Client: How does an antibody grip a surface crowded with acidic side chains, with arginines and small hydrophobic residues scattered among them? The target is dihydroneopterin aldolase, and the binder is an Fv.

Target: MPTDAQNACFEAGIKFGSLYHQFAGTPVSPESADSLARAIEESIANQPYCEAVRVTIRRDELEAALEDATADYTELTGRFLDVEMDIEYEGTAVQTKMEMEDGYPLMKLVSVEE

Starting Fv: VH: QVQLQESGPGLVAPSQSLSITCTVSGFSVTGHHVNWVRQPPGKGLEWLGMIKSDDKKYYNSALKSRLSISKDNSKSQVFLKMNSLHTDDTARYYCARSVQRIFDYWGQGTTVTVSS VL: DIVLTQSPASLSASVGETVTITCRASGNIEGRLAWYQQKQGKSPQLLVYYAERLADGVPSRFSGSGSGTQYSLKINSLQPDDFGSYYCQHDNRLYTFGGGTKLEIK

Co-folded model of the target and the binder:
């Protein structure tokens, strides 16, 4: 039988996948970044086992991506996202962060507390 | 509208037990977490504990042996019990809802005096 | 366990002045810090969460900042209604408050 810690980590992965799948490709600009981040947080925070979600859309990365562009916006990708989640499953608490590694938005465990 | 209201005994003798009721409206205790926080006269805030929407409970580690939190979902009530009272337990007691690990709504608080 | 140390414990300032209140954590709390205002005789109210985000309805003259172990609440253009006590709070499944800062308006 999977442990509560294993189930908590699995739930964290599901929440990250849901967040990324639902919002990747959404138009974003440095001007709209904060409001989009709040909308993502509100959408995910209602899900089971999610105690907190913190989303930051990196304005510095958006500005860099737009430096040579003719448009004032780009599509939201993991390049621009910092995500932290607190998950609690049956008393086990998991903290996670998303981190870009070699162009991939990798979710990482920060801590697991039983 | 989200509201929380505390009801307690006012005056309690040392060594006795304290019981306080938090009655909530505008949200479900099966959908949100409720916390207890106290404030001694002229002093700061102290978190006492929390009952989560799923009945899981967490307590201030220094007070854990004396505290019990419970709820009655049908009455929309959360209860705090504290045993073995000292005069140092004299304080204003608040209940508060937590969301995203912050306290977004607070009751008015109820004052409990522990005195002979 | 994380301990939060607020300073100053009290201060007085005139309407229109700018003040800064600090909160120091005993270890890195990675921005997991909220600020609450408690007016005399009233319940606490959320001002700032995640170190720098204003709660809904909070005037823009309030601002939070900080990282790691050092955090601040800044109040520009003090109004008469701003006097009272201010508390920082950290969360990690369990909750902890700072000792408070009392702000008196002259």
């Amino acid at each position: 039988m999977p442990t509560d810690a294993q189930n908590a980590c699995f739930e964290a992965g599901i929440k990250f996948g849901s967040l990324y799948h639902q919002f990747a490709g959404t138009p974003v600009s440095p001007e709209s970044a904060d409001s989009l981040a709040r909308a993502i947080e509100e959408s995910i925070a209602n899900q089971p086992y999610c105690e907190a979600v913190r989303v930051t859309i990196r304005r510095d990365e958006l500005e860099a991506a737009l430096e040579d562009a003719t448009a004032d916006y780009t599509e939201l990708t993991g390049r621009f996202l910092d995500v932290e989640m607190d998950i609690e499953y049956e008393g086990t608490a998991v903290q996670t962060k998303m981190e870009m590694e070699d162009g991939y938005p990798l979710m990482k465990l920060v801590s697991v507390e039983e | 509208q989200v509201q929380l209201q505390e009801s307690g005994p006012g005056l309690v003798a040392p060594s006795q037990s304290l019981s306080i009721t938090c009655t909530v409206s505008g949200f479900s205790v099966t959908g949100h977490h409720v916390n207890w926080v106290r404030q001694p006269p002229g002093k700061g805030l102290e978190w006492l504990g929390m009952i989560k929407s799923d009945d899981k409970k967490y307590y201030n580690s220094a007070l854990k042996s004396r505290l019990s939190i419970s709820k009655d979902n049908s009455k929309s009530q959360v209860f705090l019990k504290m045993n073995s009272l000292h005069t140092d337990d004299t304080a204003r007691y608040y209940c508060a809802r937590s969301v995203q690990r912050i306290f977004d709504y607070w009751g008015q608080g109820t004052t409990v005096t522990v005195s002979s | 366990d994380i301990v939060l140390t607020q300073s100053p414990a009290s201060l007085s300032a005139s309407v229109g002045e700018t003040v800064t209140i600090t909160c120091r954590a005993s270890g890195n709390i990675e921005g997991r810090l909220a600020w609450y205002q408690q007016k005399q005789g009233k319940s606490p109210q959320l001002l700032v969460y995640y170190a720098e985000r204003l709660a809904d309805g909070v005037p823009s003259r309030f601002s939070g900042s900080g990282s790691g172990t050092q955090y601040s609440l800044k109040i520009n253009s003090l109004q008469p209604d701003d006097f009272g006590s201010y508390y920082c709070q950290h969360d990690n499944r369990l909750y902890t408050f700072g000792g408070g800062t009392k702000l008196e308006i002259k």

Consultant: The site is mostly strands, flanked by a helix and loops, and burying its charges without partners is costly. Every structure and outcome here is a model's prediction, with no assay behind it. HC and LC mark the binder's heavy and light chains, each numbered sequentially; residues without a chain label belong to the target.

Client: The first step is HC R101K. In CDR-H3, HC Arg101 lies against Glu51 and forms a salt bridge with Asp86.

Consultant: This is predicted to be neutral, so the start remains the running best. Lysine keeps both contacts, suggesting that either cation can serve here.

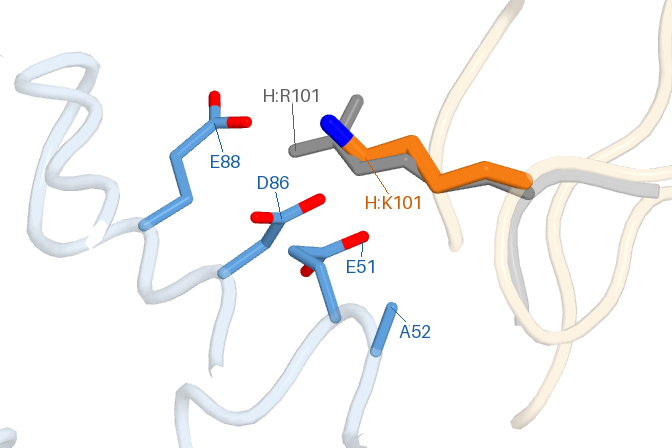
HC R101K near Glu51, Ala52, Asp86 and Glu88, with the old side chain gray, the new one orange and target residues blue. Only one of the repeated predictions is pictured each time, with dashes for its possible hydrogen bonds; the discussion ignores those that don't recur across predictions.

Client: What about HC K56R/Y58K with LC Y50W/R53K? HC Lys56 rests on Glu90 and Gly91, HC Tyr58 hydrogen-bonds to Glu88, and LC Tyr50 leans on Arg54. LC Arg53 touches Arg38 and Arg54, and bonds to Glu41 and the Val55 backbone.

Consultant: The predicted effect is strongly negative. LC Trp50 covers more strand and LC Lys53 keeps both bonds, but HC Arg56 only grazes Glu90. HC Lys58 pairs with Glu88 without packing against it, and HC His33 loses its hydrogen bond to Glu51. A loosened heavy-chain grip may be responsible, though no mutation is isolated.

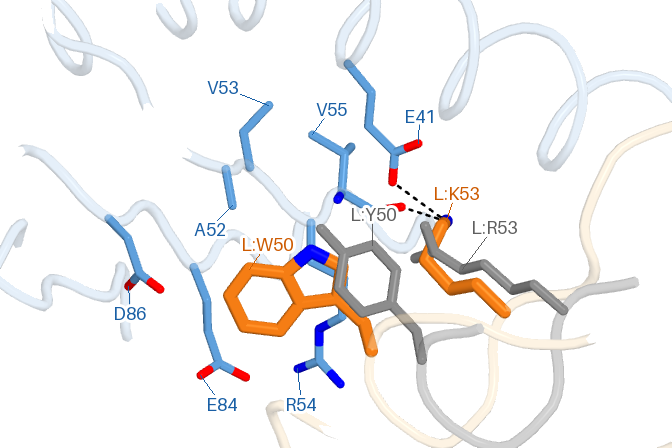
LC R53K/Y50W near Glu41, Ala52, Val53, Arg54 and Val55.

Client: Next is HC H32A/K56E with LC E30Y/N92Y. HC His32 has no steady contact, HC Lys56 meets the Glu90 loop, LC Glu30's backbone bonds to Arg54, and LC Asn92 brushes Gln95 and Glu113.

Consultant: Together they are predicted to be strongly deleterious, and the Fv cannot be placed reliably. Repulsion between HC Glu56 and Glu90 is plausible, but only a guess.

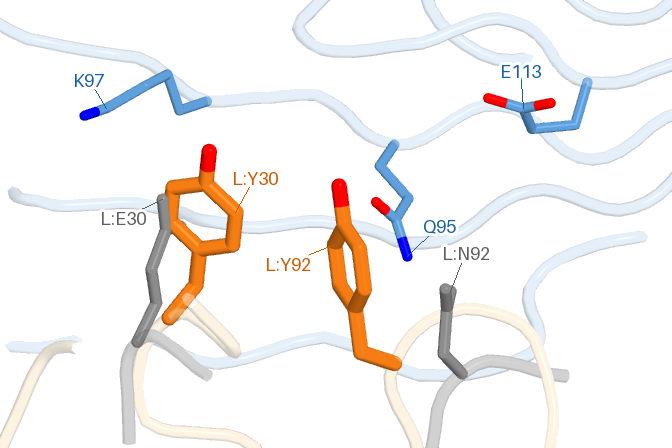
LC E30Y/N92Y near Gln95, Lys97 and Glu113.

Client: And HC Q100W with LC R32K/Y50W/R93N? HC Gln100 touches Ala52 and bonds to the Val53 backbone. LC Arg32 pairs with Asp86, LC Tyr50 meets Arg54, and LC Arg93 touches Ala93 and bonds to the backbones of Gly91 and Glu113.

Consultant: The predicted effect is sharply negative, with no trustworthy pose to inspect. Changing several hydrogen-bond donors at once may remove too much anchoring.

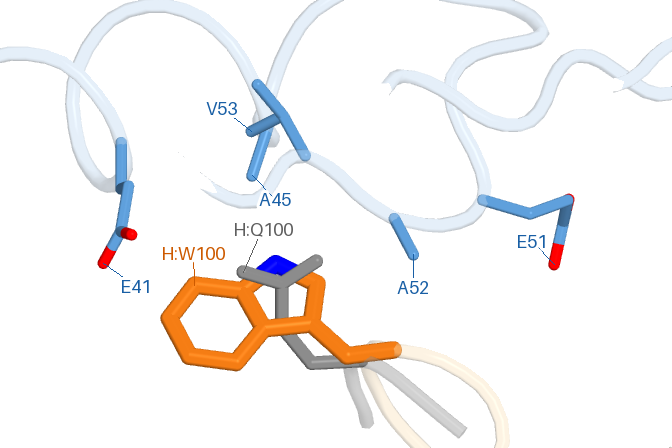
HC Q100W near Ala45, Glu51, Ala52 and Val53.

Client: Take HC Y58V alone. That CDR-H2 tyrosine both packs against Glu88 and hydrogen-bonds to it.

Consultant: It is predicted to be deleterious. Valine makes no lasting contact, and HC Lys52 stops packing against Glu88, although LC Arg93 gains a salt bridge there. Tyrosine's reach and hydroxyl probably help organize this patch.

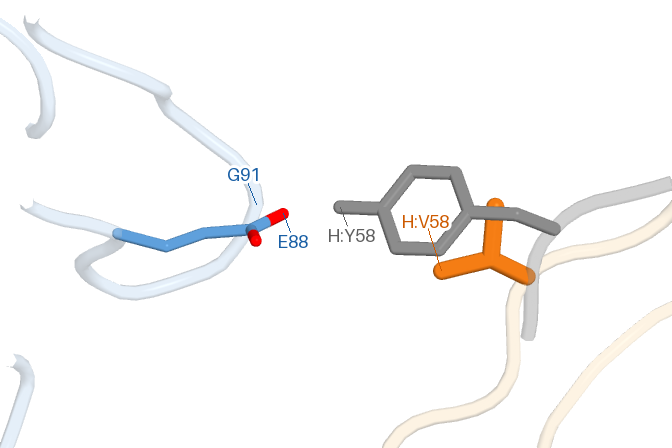
HC Y58V near Glu88 and Gly91.

Client: Now HC R101K with LC Y50W/E52D/D56E. HC Arg101 meets Glu51 and Asp86, and LC Tyr50 meets Arg54. Neither LC Glu52 nor LC Asp56 holds a contact.

Consultant: The predicted effect is positive, and all four mutations enter the running best. LC Trp50 spreads over Ala52, Val53 and Arg54, with a backbone hydrogen bond to Arg54, while LC Asp52 forms a salt bridge with that arginine. HC Lys101 keeps Asp86, and LC Glu56 stays clear. Better coverage of Arg54 is a likely reason, though the credit cannot be divided.

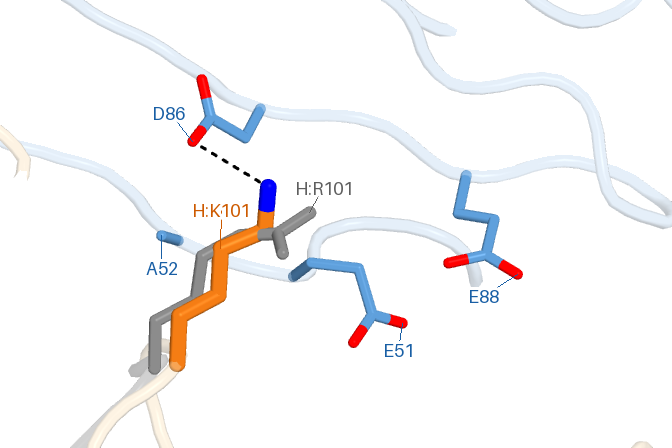
HC R101K near Glu51, Ala52, Asp86 and Glu88.

Client: What of HC Y58H with LC R32K/W50Y/R53W? HC Tyr58 holds Glu88, LC Arg32 bridges Glu84 and Asp86, LC Trp50 covers the Arg54 strand, and LC Arg53 bonds to Glu41 and Val55.

Consultant: That set is predicted to be highly deleterious. The binding arrangement becomes uncertain, so contacts cannot explain the result.

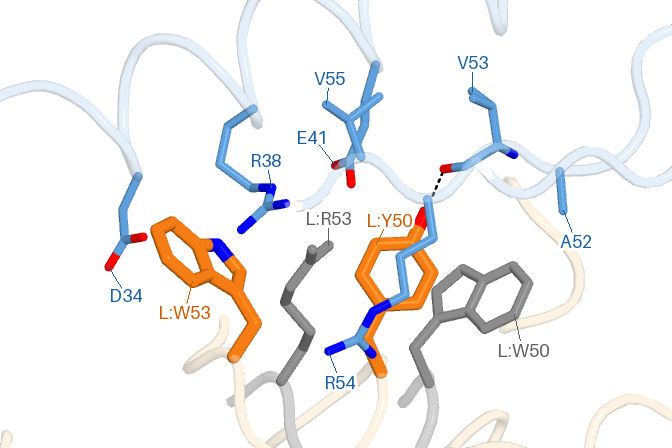
LC R53W/W50Y near Arg38, Glu41, Arg54 and Val55.

Client: Consider LC D91N, in CDR-L3. LC Asp91 has no steady contact now, though it sat near Asp86 at the start.

Consultant: The mutation is predicted to be beneficial and joins the running best. Asparagine makes no steady contact either, while LC Glu30 gains packing against Val110. Contacts explain little here; removing a negative charge facing an acidic surface may ease repulsion.

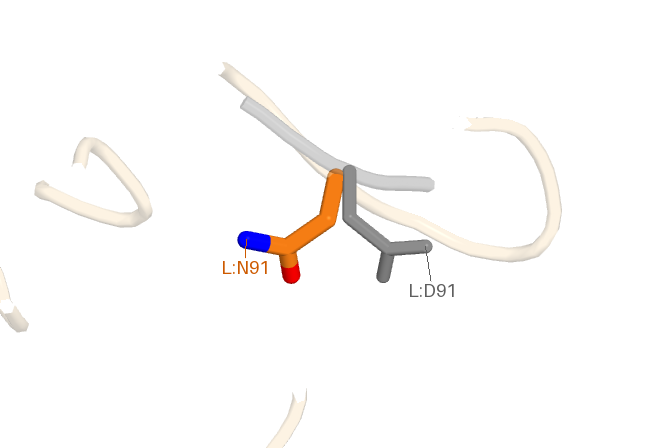
LC D91N, with no target residue close enough to be drawn.

Client: Then HC K56Y with LC W50Y? HC Lys56 touches Gly91, and LC Trp50 spans Ala52, Val53, Arg54 and Glu84.

Consultant: Here the predicted effect is negative. HC Tyr56 rests on Glu90 and Gly91. LC Tyr50 bonds to the Val53 backbone but packs only against Arg54, and LC Asp52 loses its salt bridge. Either the smaller ring or the lost positive charge could be responsible.

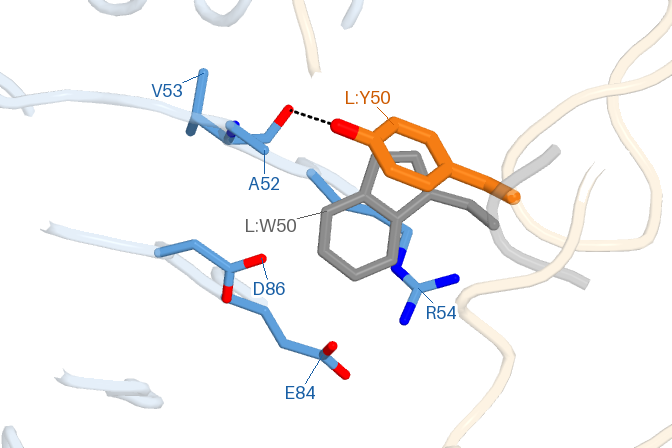
LC W50Y near Ala52, Val53, Arg54 and Glu84.

Client: Another step combines HC K56R/K101R with LC W50Y/N92L. HC Lys56 touches Gly91, HC Lys101 pairs with Asp86, LC Trp50 covers its strand, and LC Asn92 hydrogen-bonds to Glu113.

Consultant: A strongly negative effect is predicted. HC Arg56 gains a salt bridge with Glu90, but HC Arg101 lacks the one with Asp86. LC Tyr50 covers less, and LC Leu92 only skims Asp86 and Gln95. These losses probably outweigh the gain.

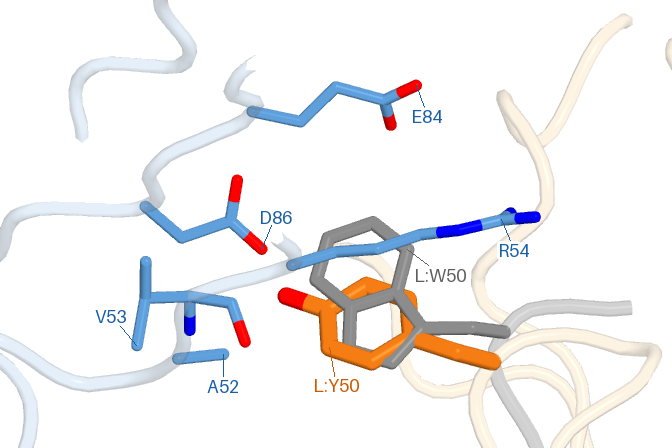
LC W50Y beside Ala52, Val53, Arg54, Glu84 and Asp86.

Client: How about HC Q100E with LC R93K? HC Gln100 bonds to the Val53 backbone. LC Arg93 bonds to the Gly91 and Glu113 backbones and packs against Glu88, Ala93 and Glu113.

Consultant: The pair is predicted to be deleterious. HC Glu100 touches only Ala45, and LC Lys93 only Glu113. Both lose their backbone bonds, plausibly because glutamate cannot donate a hydrogen bond and lysine lacks arginine's broad array of donors.

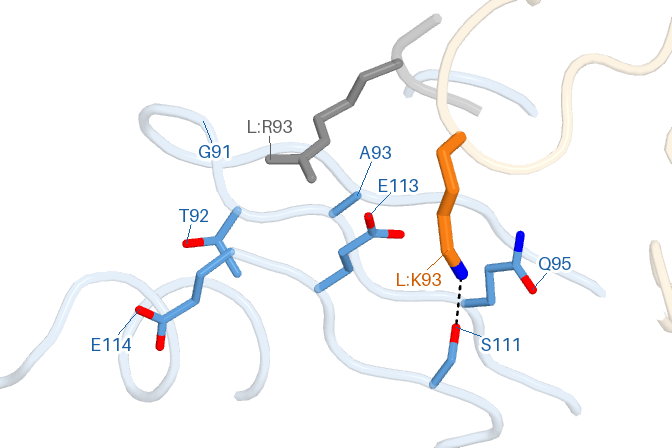
LC R93K near Gly91, Ala93, Glu113 and Glu114.

Client: And LC D52L? LC Asp52, in CDR-L2, forms a salt bridge with Arg54.

Consultant: Its predicted effect is negative. Leucine finds no partner, and LC Trp50 loses its backbone bond to Arg54. The aspartate probably both balances that arginine's charge and helps position it.

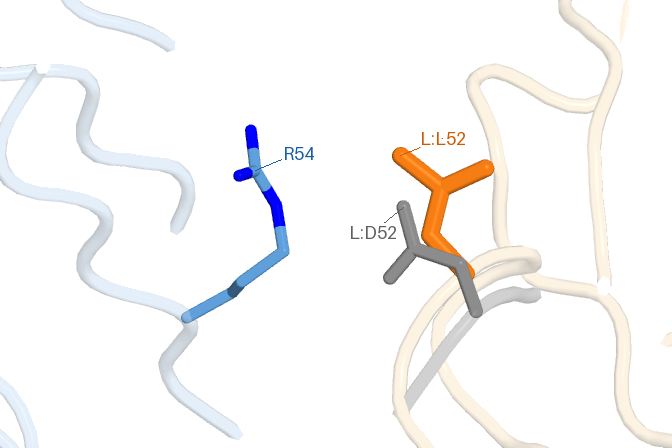
LC D52L near Arg54.

Client: What does LC R53W do alone? LC Arg53 bonds to Glu41 and the Val55 backbone, but sits against the like charges of Arg38 and Arg54.

Consultant: It is predicted to be deleterious. Tryptophan packs against all four residues but makes neither polar bond. Those bonds appear to be worth more than relief from repulsion.

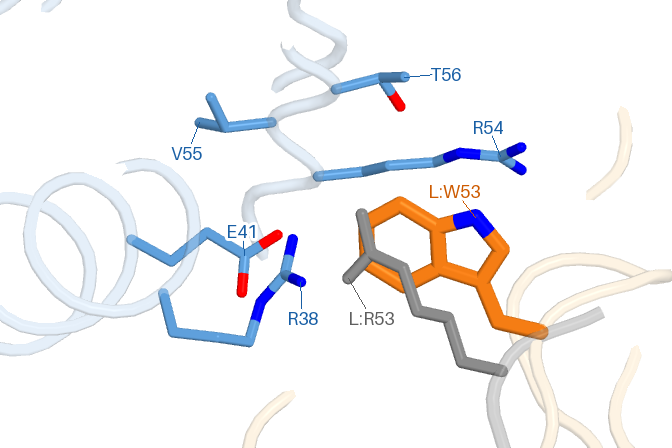
LC R53W near Arg38, Glu41, Arg54 and Val55.

Client: Now HC K56T/Q100N with LC R32D/N92S. HC Lys56 touches Gly91, HC Gln100 bonds to Val53, LC Arg32 bridges Glu84 and Asp86, and LC Asn92 bonds to Glu113.

Consultant: The predicted effect is heavily negative. HC Asn100 preserves the backbone bond, but the other new residues make no steady contact. Reversing LC Arg32's charge beside target acids is the leading suspect, though it is not isolated.

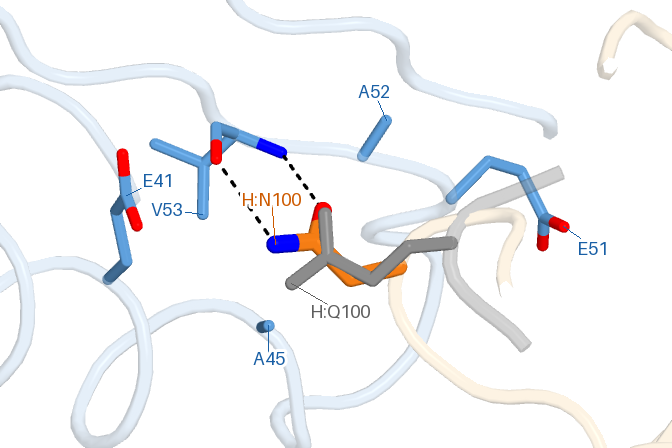
HC Q100N near Ala45, Ala52 and Val53.

Client: What about LC E30Y by itself? In CDR-L1, LC Glu30 packs against Val110, close to the like-charged Glu84.

Consultant: This is predicted to be neutral, and the running best keeps glutamate. Tyrosine also packs against Val110, while nearby contacts reshuffle. The position seems tolerant.

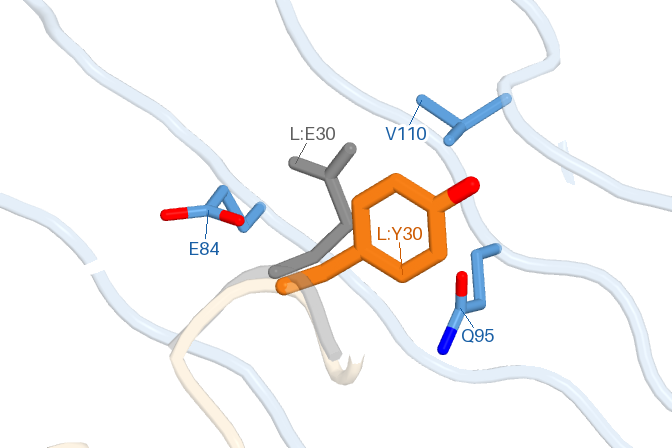
LC E30Y near Glu84, Gln95 and Val110.

Client: And HC K56R with LC N92G? HC Lys56 touches Gly91, and LC Asn92 hydrogen-bonds to Glu113.

Consultant: These are predicted to be beneficial, and both enter the running best. HC Arg56 packs against Glu90 and Gly91 and forms a salt bridge with Glu90. LC Gly92 gives up its contact but may let the loop relax. Neither gets sole credit, especially since HC K56R also appears in unfavorable combinations.

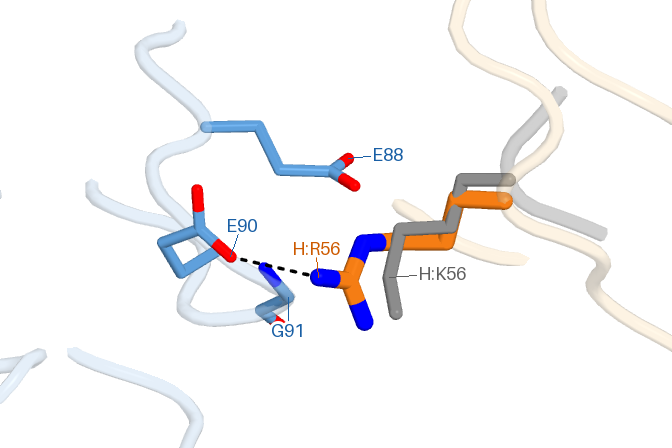
HC K56R near Glu88, Glu90 and Gly91.

Client: Which design is best overall?

Consultant: That one, carrying HC K56R/R101K and LC Y50W/E52D/D56E/D91N/N92G. It is predicted to be far better than the start, with a confidently modelled interface.

Final Fv: VH: QVQLQESGPGLVAPSQSLSITCTVSGFSVTGHHVNWVRQPPGKGLEWLGMIKSDDRKYYNSALKSRLSISKDNSKSQVFLKMNSLHTDDTARYYCARSVQKIFDYWGQGTTVTVSS VL: DIVLTQSPASLSASVGETVTITCRASGNIEGRLAWYQQKQGKSPQLLVYWADRLAEGVPSRFSGSGSGTQYSLKINSLQPDDFGSYYCQHNGRLYTFGGGTKLEIK

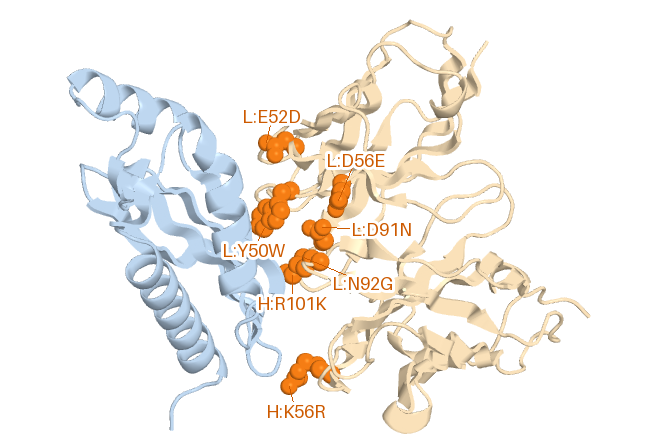
The whole final complex, with the target pale blue, the binder pale orange and side chains that differ from the start as orange spheres.

Client: So what does this target want from a binder?

Consultant: The predictions favor positive charges facing its acids: HC Lys52 at Glu51 and Glu88, HC Arg56 at Glu90, a cation at HC position 101 for Asp86, LC Arg32 at Glu84 and Asp86, and LC Arg53 at Glu41. Around Arg54 they favor the broad ring of LC Trp50 together with the negative charge of LC Asp52. Hydrogen-bond donors complete the interface: HC Tyr58 for Glu88, HC His33 for Glu51, and HC Gln100 and LC Arg93 for exposed backbone.

Single mutations give the firmest support, backing HC Tyr58, LC Asp52, LC Arg53 and a neutral amide at LC position 91; the rest relies on combinations or modelled contacts. The predictions disfavor trading polar anchors for hydrophobic side chains, changing several anchors together, and adding negative charge opposite the acidic strands, even where it touches nothing.